# Tuning a nanobody against formamidopyrimidine-DNA glycosylase

An asparagine sits between a proline and a cysteine in a loop near the C-terminus of our target, the DNA repair enzyme formamidopyrimidine-DNA glycosylase from Bacillota. The starting nanobody is modelled against this loop and the neighboring helices. Every structure and binding outcome here is computed; none comes from an assay.

Target: MPELPEVETIKNNLQEILPLRIKELEIRREDILRCRDYALEELTGQIIEEASRRGKYLILAVDNGLFLVFHLGMSGRLYIQEEETTVLEPHVHVIIHLDKRLKLLYQDARRFGGLWLLKDTQCFFSRLGKEPLSEEFCPRYLEQVLQGRQTAIKNLLLNQNLISGIGNIYADEALFMAGIRPDRQAASLSVREIEGLCCGIKEVLAKSIKYRGTTFRDYRDGKRQPGEFQNHLQVYGRFNQACPNCGQPLKRSRIGGRSSHYCEKCQQ

Starting nanobody: DVQLQESGGGLVQAGGSLRLSCAASGSTIRPFSMGWWRQAPGKEREFVARINYAGNTVLADSVKGRFTISIDSAENTLALQMNRLKPEDTAVYYCFAQSVDLYWGQGTQVTVSS

In silico complex, binder last:
């Protein structure tokens, strides 16, 4: 399940090899194409100049002002192969044939992600919340977002309109570091807890990017390598295992229809 | 990132007291929590106590009422006051600090004689 660190890792992998000229774009399954502001033919011969990220979206900027925007959903992969590689794995839905004998493949077994062909990204991203790794995401902002809200803090961390790019894994990890139960009402967090949560979010995300994200089953980076942050997880996926902080068996509960992992002694 | 230095271990008679200290250095960001684990000969490490950045404490049941954990945030110094010590408290005591990773000190020996 790709979140901000996984998408950022793929972005970094692509940025290392850009710019690249598009020879041909092949759509193998039409329902993966979520938006088409322009015809596919307008990409042929153009140059992908830059890769960037917004929340969980990967953005490829083309030299004629057009964009390709990917979302990986739960099972999506986006990776580079040599053109000589002729074996096509199942569920490859988009192939971008590039110069320098390269191709970019979008694979998605569950098809919860997609591709958007956009002329403009401003309106498309206008409702996304702040980037948690930006300076604009700070304790003051978090205090304002949480003020008066009675919903569980984890639900607010997962709300992409408030904070973009945090999903189930990194919400649980950040709440553990801050010592906050995932079902705490957002308005109940003290100033110290808000400061700790803001800092914990940034540290967990930055560390995960350093280790190329988290792989349990499906996620691979742009070089088809697994992430390594799963070896650094403190609570996520560790139900009944010992808390690394106090040794208490870790708990699992459902919050907003999602499994949440926490330590009942270390998190209040 | 974080470097931990323990002190204050030693030999004490049952019923006595010791105060362990742990100095944290090397990072500009304070740890999210600090605490103590211990390991007796032939046994697995066991949790003793921790305190987090908000001042909340957790103690193991075996030491509740006898041990007190505190931190001087200005000096980044963690303390464990151990009272009414028992021979069962004999162990190497390890300081730990939690950030995104868990950091350990070298350990200090506490020996409680009967």

Numbering is sequential along each chain, without antibody conventions. Each design is built on, and compared with, the current lead, initially the starting nanobody.

## 1. S33→D and Y53→F

All told, the S33→D, Y53→F variant is predicted to bind more weakly. Originally, S33 in CDR1 hydrogen-bonds to target N245, and Y53 in CDR2 to the backbone of target A178. The variant adds a charge and removes tyrosine's hydroxyl, but with no reliable pose, we cannot apportion blame.

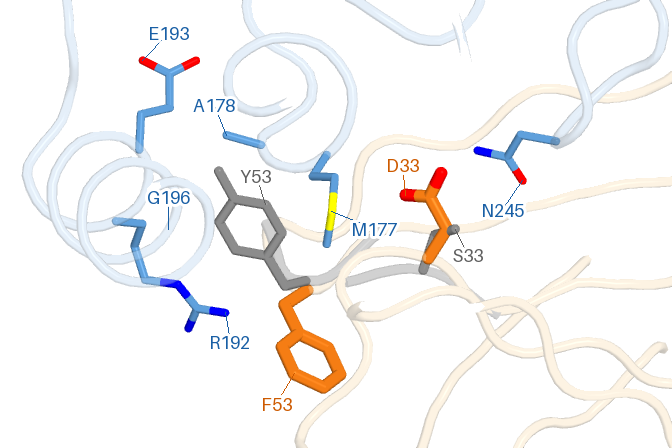
S33→D and Y53→F overlaid on the lead's pose near target A178 and N245, with old side chains gray, new ones orange and target residues blue. Only one of the repeated predictions is pictured each time, with dashes for its possible hydrogen bonds; a bond that most other predictions lack is treated as absent in the text.

## 2. F32→V and A54→Q

Here we examine F32→V with A54→Q, and predicted binding is diminished. F32 in CDR1 lies against target M177, G196, C199, G200 and E203, while A54 in CDR2 only grazes target R192. Valine may cover too little of that helical surface, though the variant's placement is uncertain and either mutation could be responsible.

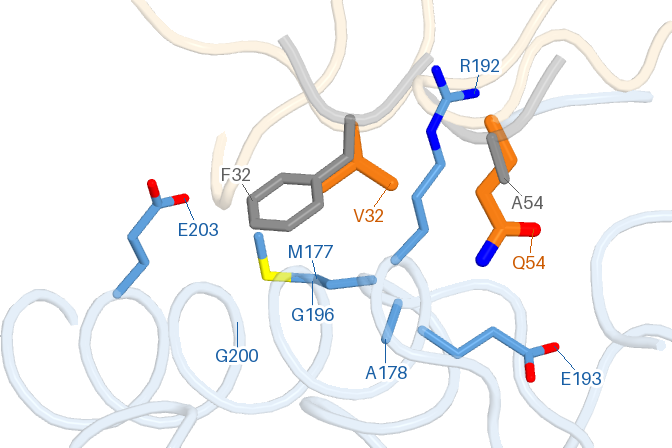
F32→V and A54→Q near target M177, R192, G200 and E203.

## 3. I29→F and D101→E

In silico, I29→F with D101→E should raise affinity. In CDR1, I29 brushes target E203, and F29 finds no lasting partner. In CDR3, D101 forms a salt bridge with target K207 and a hydrogen bond to H232. The longer E101 rests against K207 and hydrogen-bonds to both H232 and Y211. Extra reach plausibly helps, but neither mutation is tested alone. Both enter the current lead.

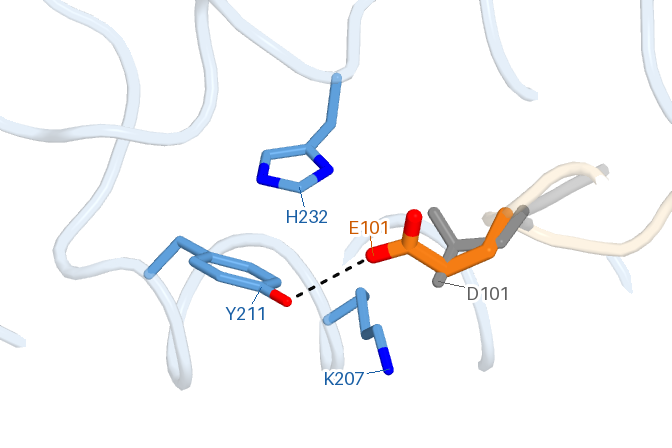
D101→E beside target K207, Y211 and H232.

## 4. S33→D and L102→I

Checked in silico, S33→D with L102→I looks like a major downgrade. L102 in CDR3 sits against target P244, and isoleucine branches closer to the backbone, which could alter that fit. The serine that bonds to target N245 is also gone. No trustworthy pose emerges to separate the effects.

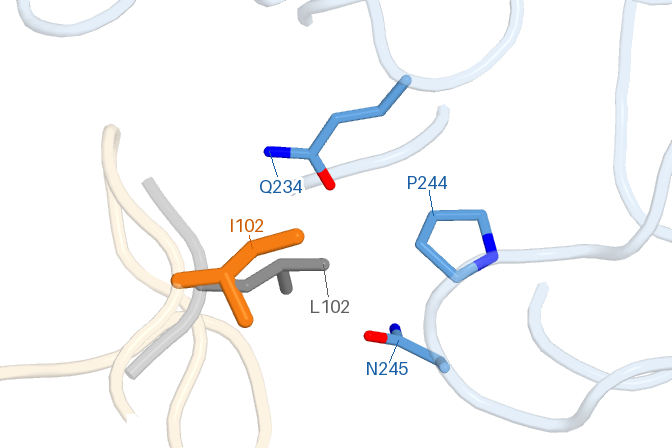
L102→I overlaid on the lead's pose near target Q234, P244 and N245.

## 5. S33→D

With S33→D as the only mutation, predicted affinity falls sharply. The model cannot place this variant convincingly. A larger, charged group probably fits poorly where serine's hydroxyl meets target N245. This mutation alone could account for the previous design's loss.

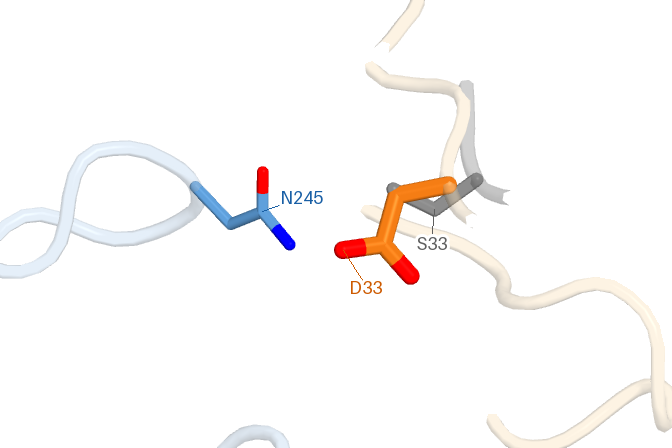
S33→D overlaid on the lead's pose beside target N245.

## 6. F32→V and E101→T

Predicted binding after F32→V and E101→T is much weaker. Valine lacks the ring that spreads over target M177 and G200. Threonine lacks glutamate's charge and its reach toward target K207, Y211 and H232. Either loss could matter, and there is no dependable pose to consult.

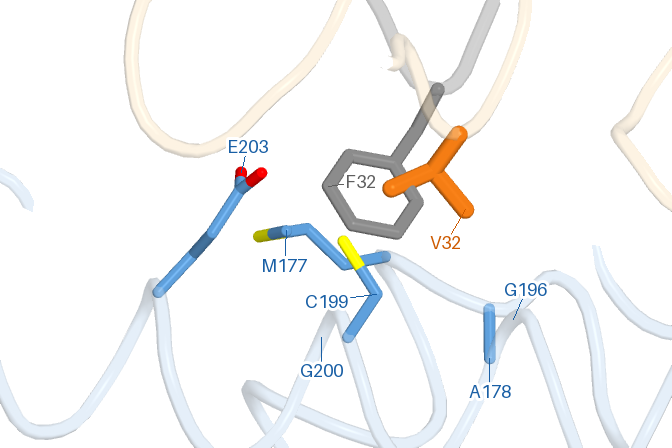
F32→V near target M177, G196, C199, G200 and E203.

## 7. Q98→K

Overall, the Q98→K variant is expected to bind far more weakly. Q98 in CDR3 hydrogen-bonds to target Q234 and N245. Its amide can both donate and accept hydrogen bonds, whereas charged lysine only donates. That may explain why the variant finds no convincing pose.

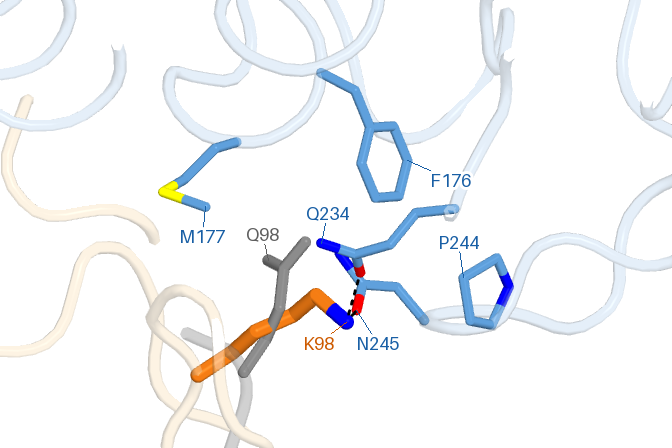
Q98→K near target Q234 and N245.

## 8. S33→R

Next comes S33→R, which reduces predicted binding. Arginine trades serine's hydrogen bond to target N245 for packing against N245 and M177, and bonds to the backbone of F176 and M177. Meanwhile, binder S99 and V100 lose their backbone hydrogen bonds to target Q234. The bulky side chain seems to make its contacts at CDR3's expense.

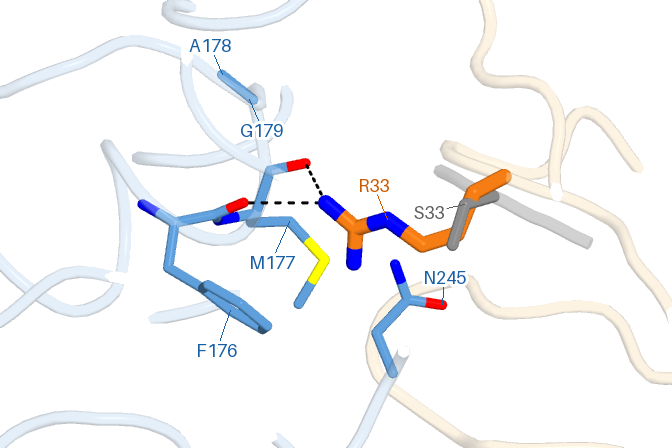
S33→R among target F176, M177 and N245.

## 9. L102→Y

In silico, L102→Y should raise affinity considerably. Where leucine touches target P244, tyrosine lies across Q234, P244 and N245 and hydrogen-bonds to N245. A broad ring with a polar tip appears well suited to this partly polar surface. This design becomes the current lead.

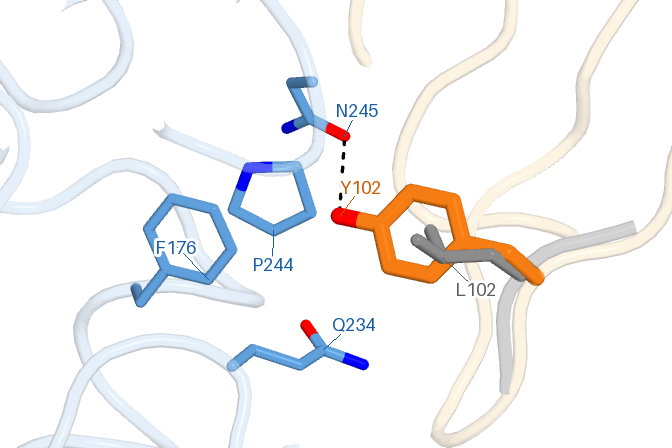
L102→Y against target Q234, P244 and N245.

## 10. Y102→A

In the model, Y102→A looks like a steep downgrade. Alanine keeps none of tyrosine's contacts. Binder Q98 also loses its hydrogen bond to target N245, and framework residue W37 its bond to that residue's backbone. The ring may therefore steady its neighbors too.

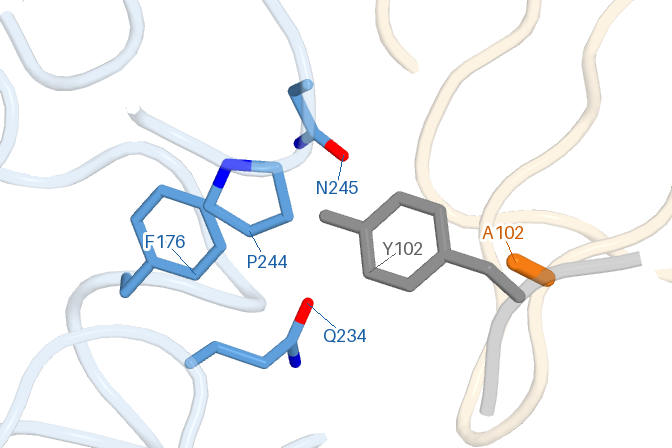
Y102→A near target Q234, P244 and N245.

## 11. S99→W and Y102→S

The binder now takes S99→W and Y102→S, and its predicted affinity drops steeply. In CDR3, W99 leans on target E203, but the backbone bond from position 99 to Q234 disappears, as does binder F32's contact with E203. S102 has no steady partner. Losing the tyrosine ring could suffice, as alanine suggests, so tryptophan's own effect is unresolved.

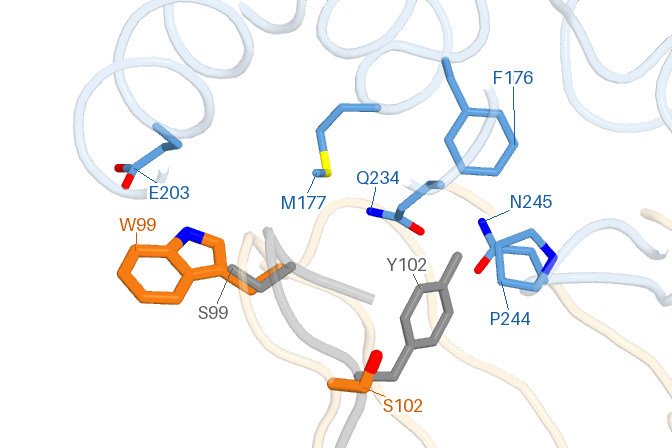
S99→W and Y102→S near target E203, Q234, P244 and N245.

## 12. Y102→F

Computed binding after Y102→F is weaker. Phenylalanine still covers target Q234, P244 and N245 but cannot hydrogen-bond to N245, although binder S33 picks up such a bond. The penalty is smaller than alanine's, suggesting that the ring does much of the work and the hydroxyl adds to it.

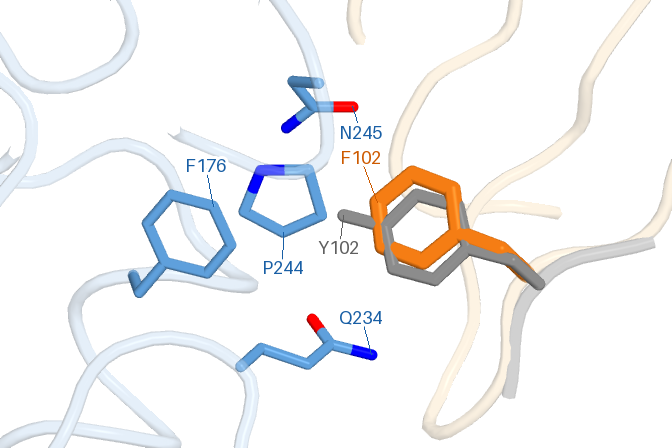
Y102→F against target Q234, P244 and N245.

## 13. V100→T

On balance, the V100→T variant is predicted to bind more strongly. Both residues nestle against target M177, E203 and K207 and bond to Q234 through the CDR3 backbone, so the contacts do not explain the gain. Threonine, similar in shape but more polar, may better suit the charged neighbors. It joins the current lead.

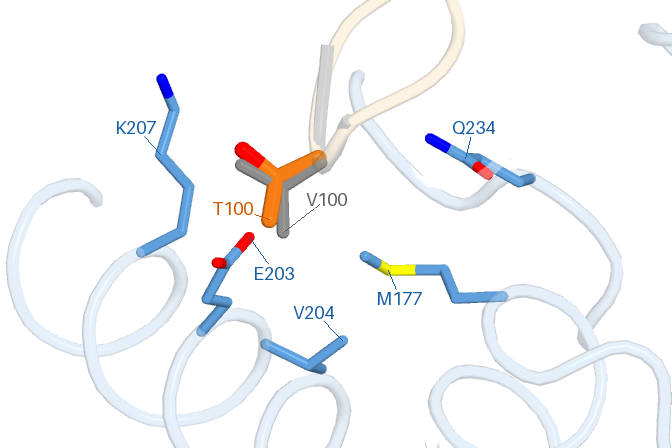
V100→T among target M177, E203, K207 and Q234.

## 14. S33→Q

Here we test S33→Q, and predicted binding is greatly diminished. In the current lead, S33 only skims target N245, while glutamine hydrogen-bonds to it. However, binder F96 and Q98 lose contacts with N245, S99 loses its bond to Q234, and binder K64 approaches the like-charged target K265. As with arginine, a longer side chain seems to disturb the surrounding fit.

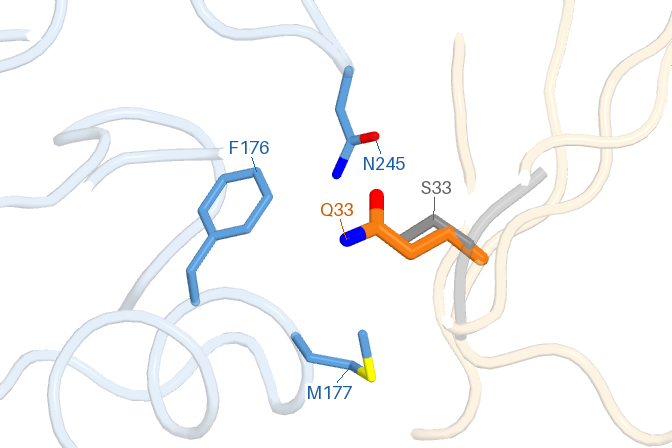
S33→Q near target F176, M177 and N245.

## 15. F32→I and Y102→Q

In silico, F32→I with Y102→Q should lower affinity substantially. The variant gives up two aromatic rings, one on the target's helices around M177 and G200, the other over Q234, P244 and N245. No credible pose results, and the two effects cannot be separated.

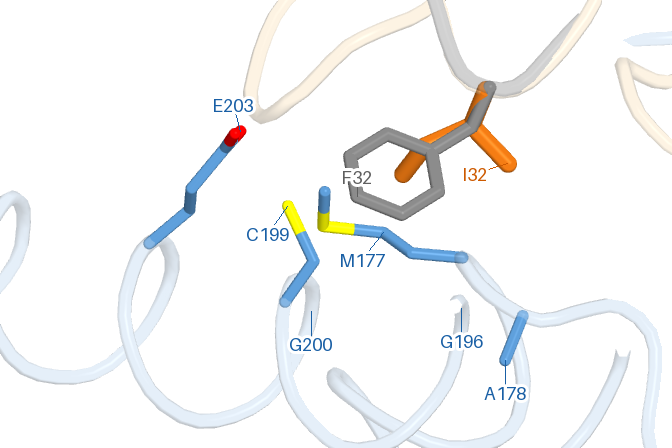
F32→I overlaid on the lead's pose near target M177, C199, G200 and E203.

## What this target wants

The best design overall is number 13, carrying I29→F, V100→T, D101→E and L102→Y. Its interface is modelled with confidence, and it is predicted to bind far better than the starting nanobody.

Final nanobody: DVQLQESGGGLVQAGGSLRLSCAASGSTFRPFSMGWWRQAPGKEREFVARINYAGNTVLADSVKGRFTISIDSAENTLALQMNRLKPEDTAVYYCFAQSTEYYWGQGTQVTVSS

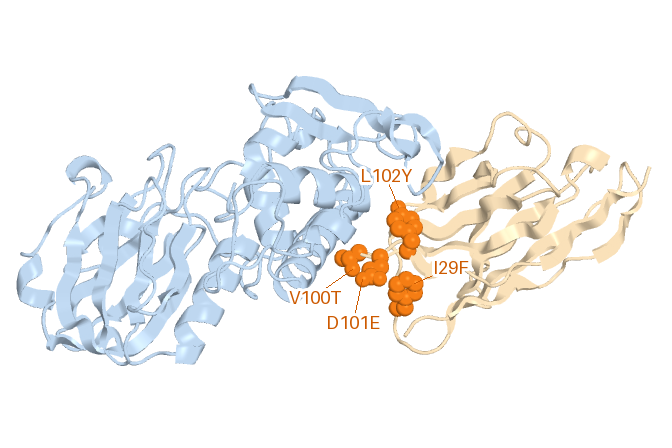
The final complex, with the target pale blue, the binder pale orange and the mutated side chains as orange spheres.

The predictions favor a binder that surrounds target N245 with tyrosine at 102, a neutral amide at 98 and a small serine at 33. Binder W37, F47 and F96 complete that surface, though none is varied here.

On the helices, they favor threonine over valine at 100. More tentatively, they support phenylalanine at 32, tyrosine at 53 and glutamate at 101, positions changed only in pairs. F29 is carried along with no demonstrated role.

The predictions argue against larger or charged residues at 33, lysine at 98, and removing the ring or hydroxyl at 102. They also disfavor mutations that gain a local contact while breaking CDR3's hydrogen bonds to target Q234 and N245.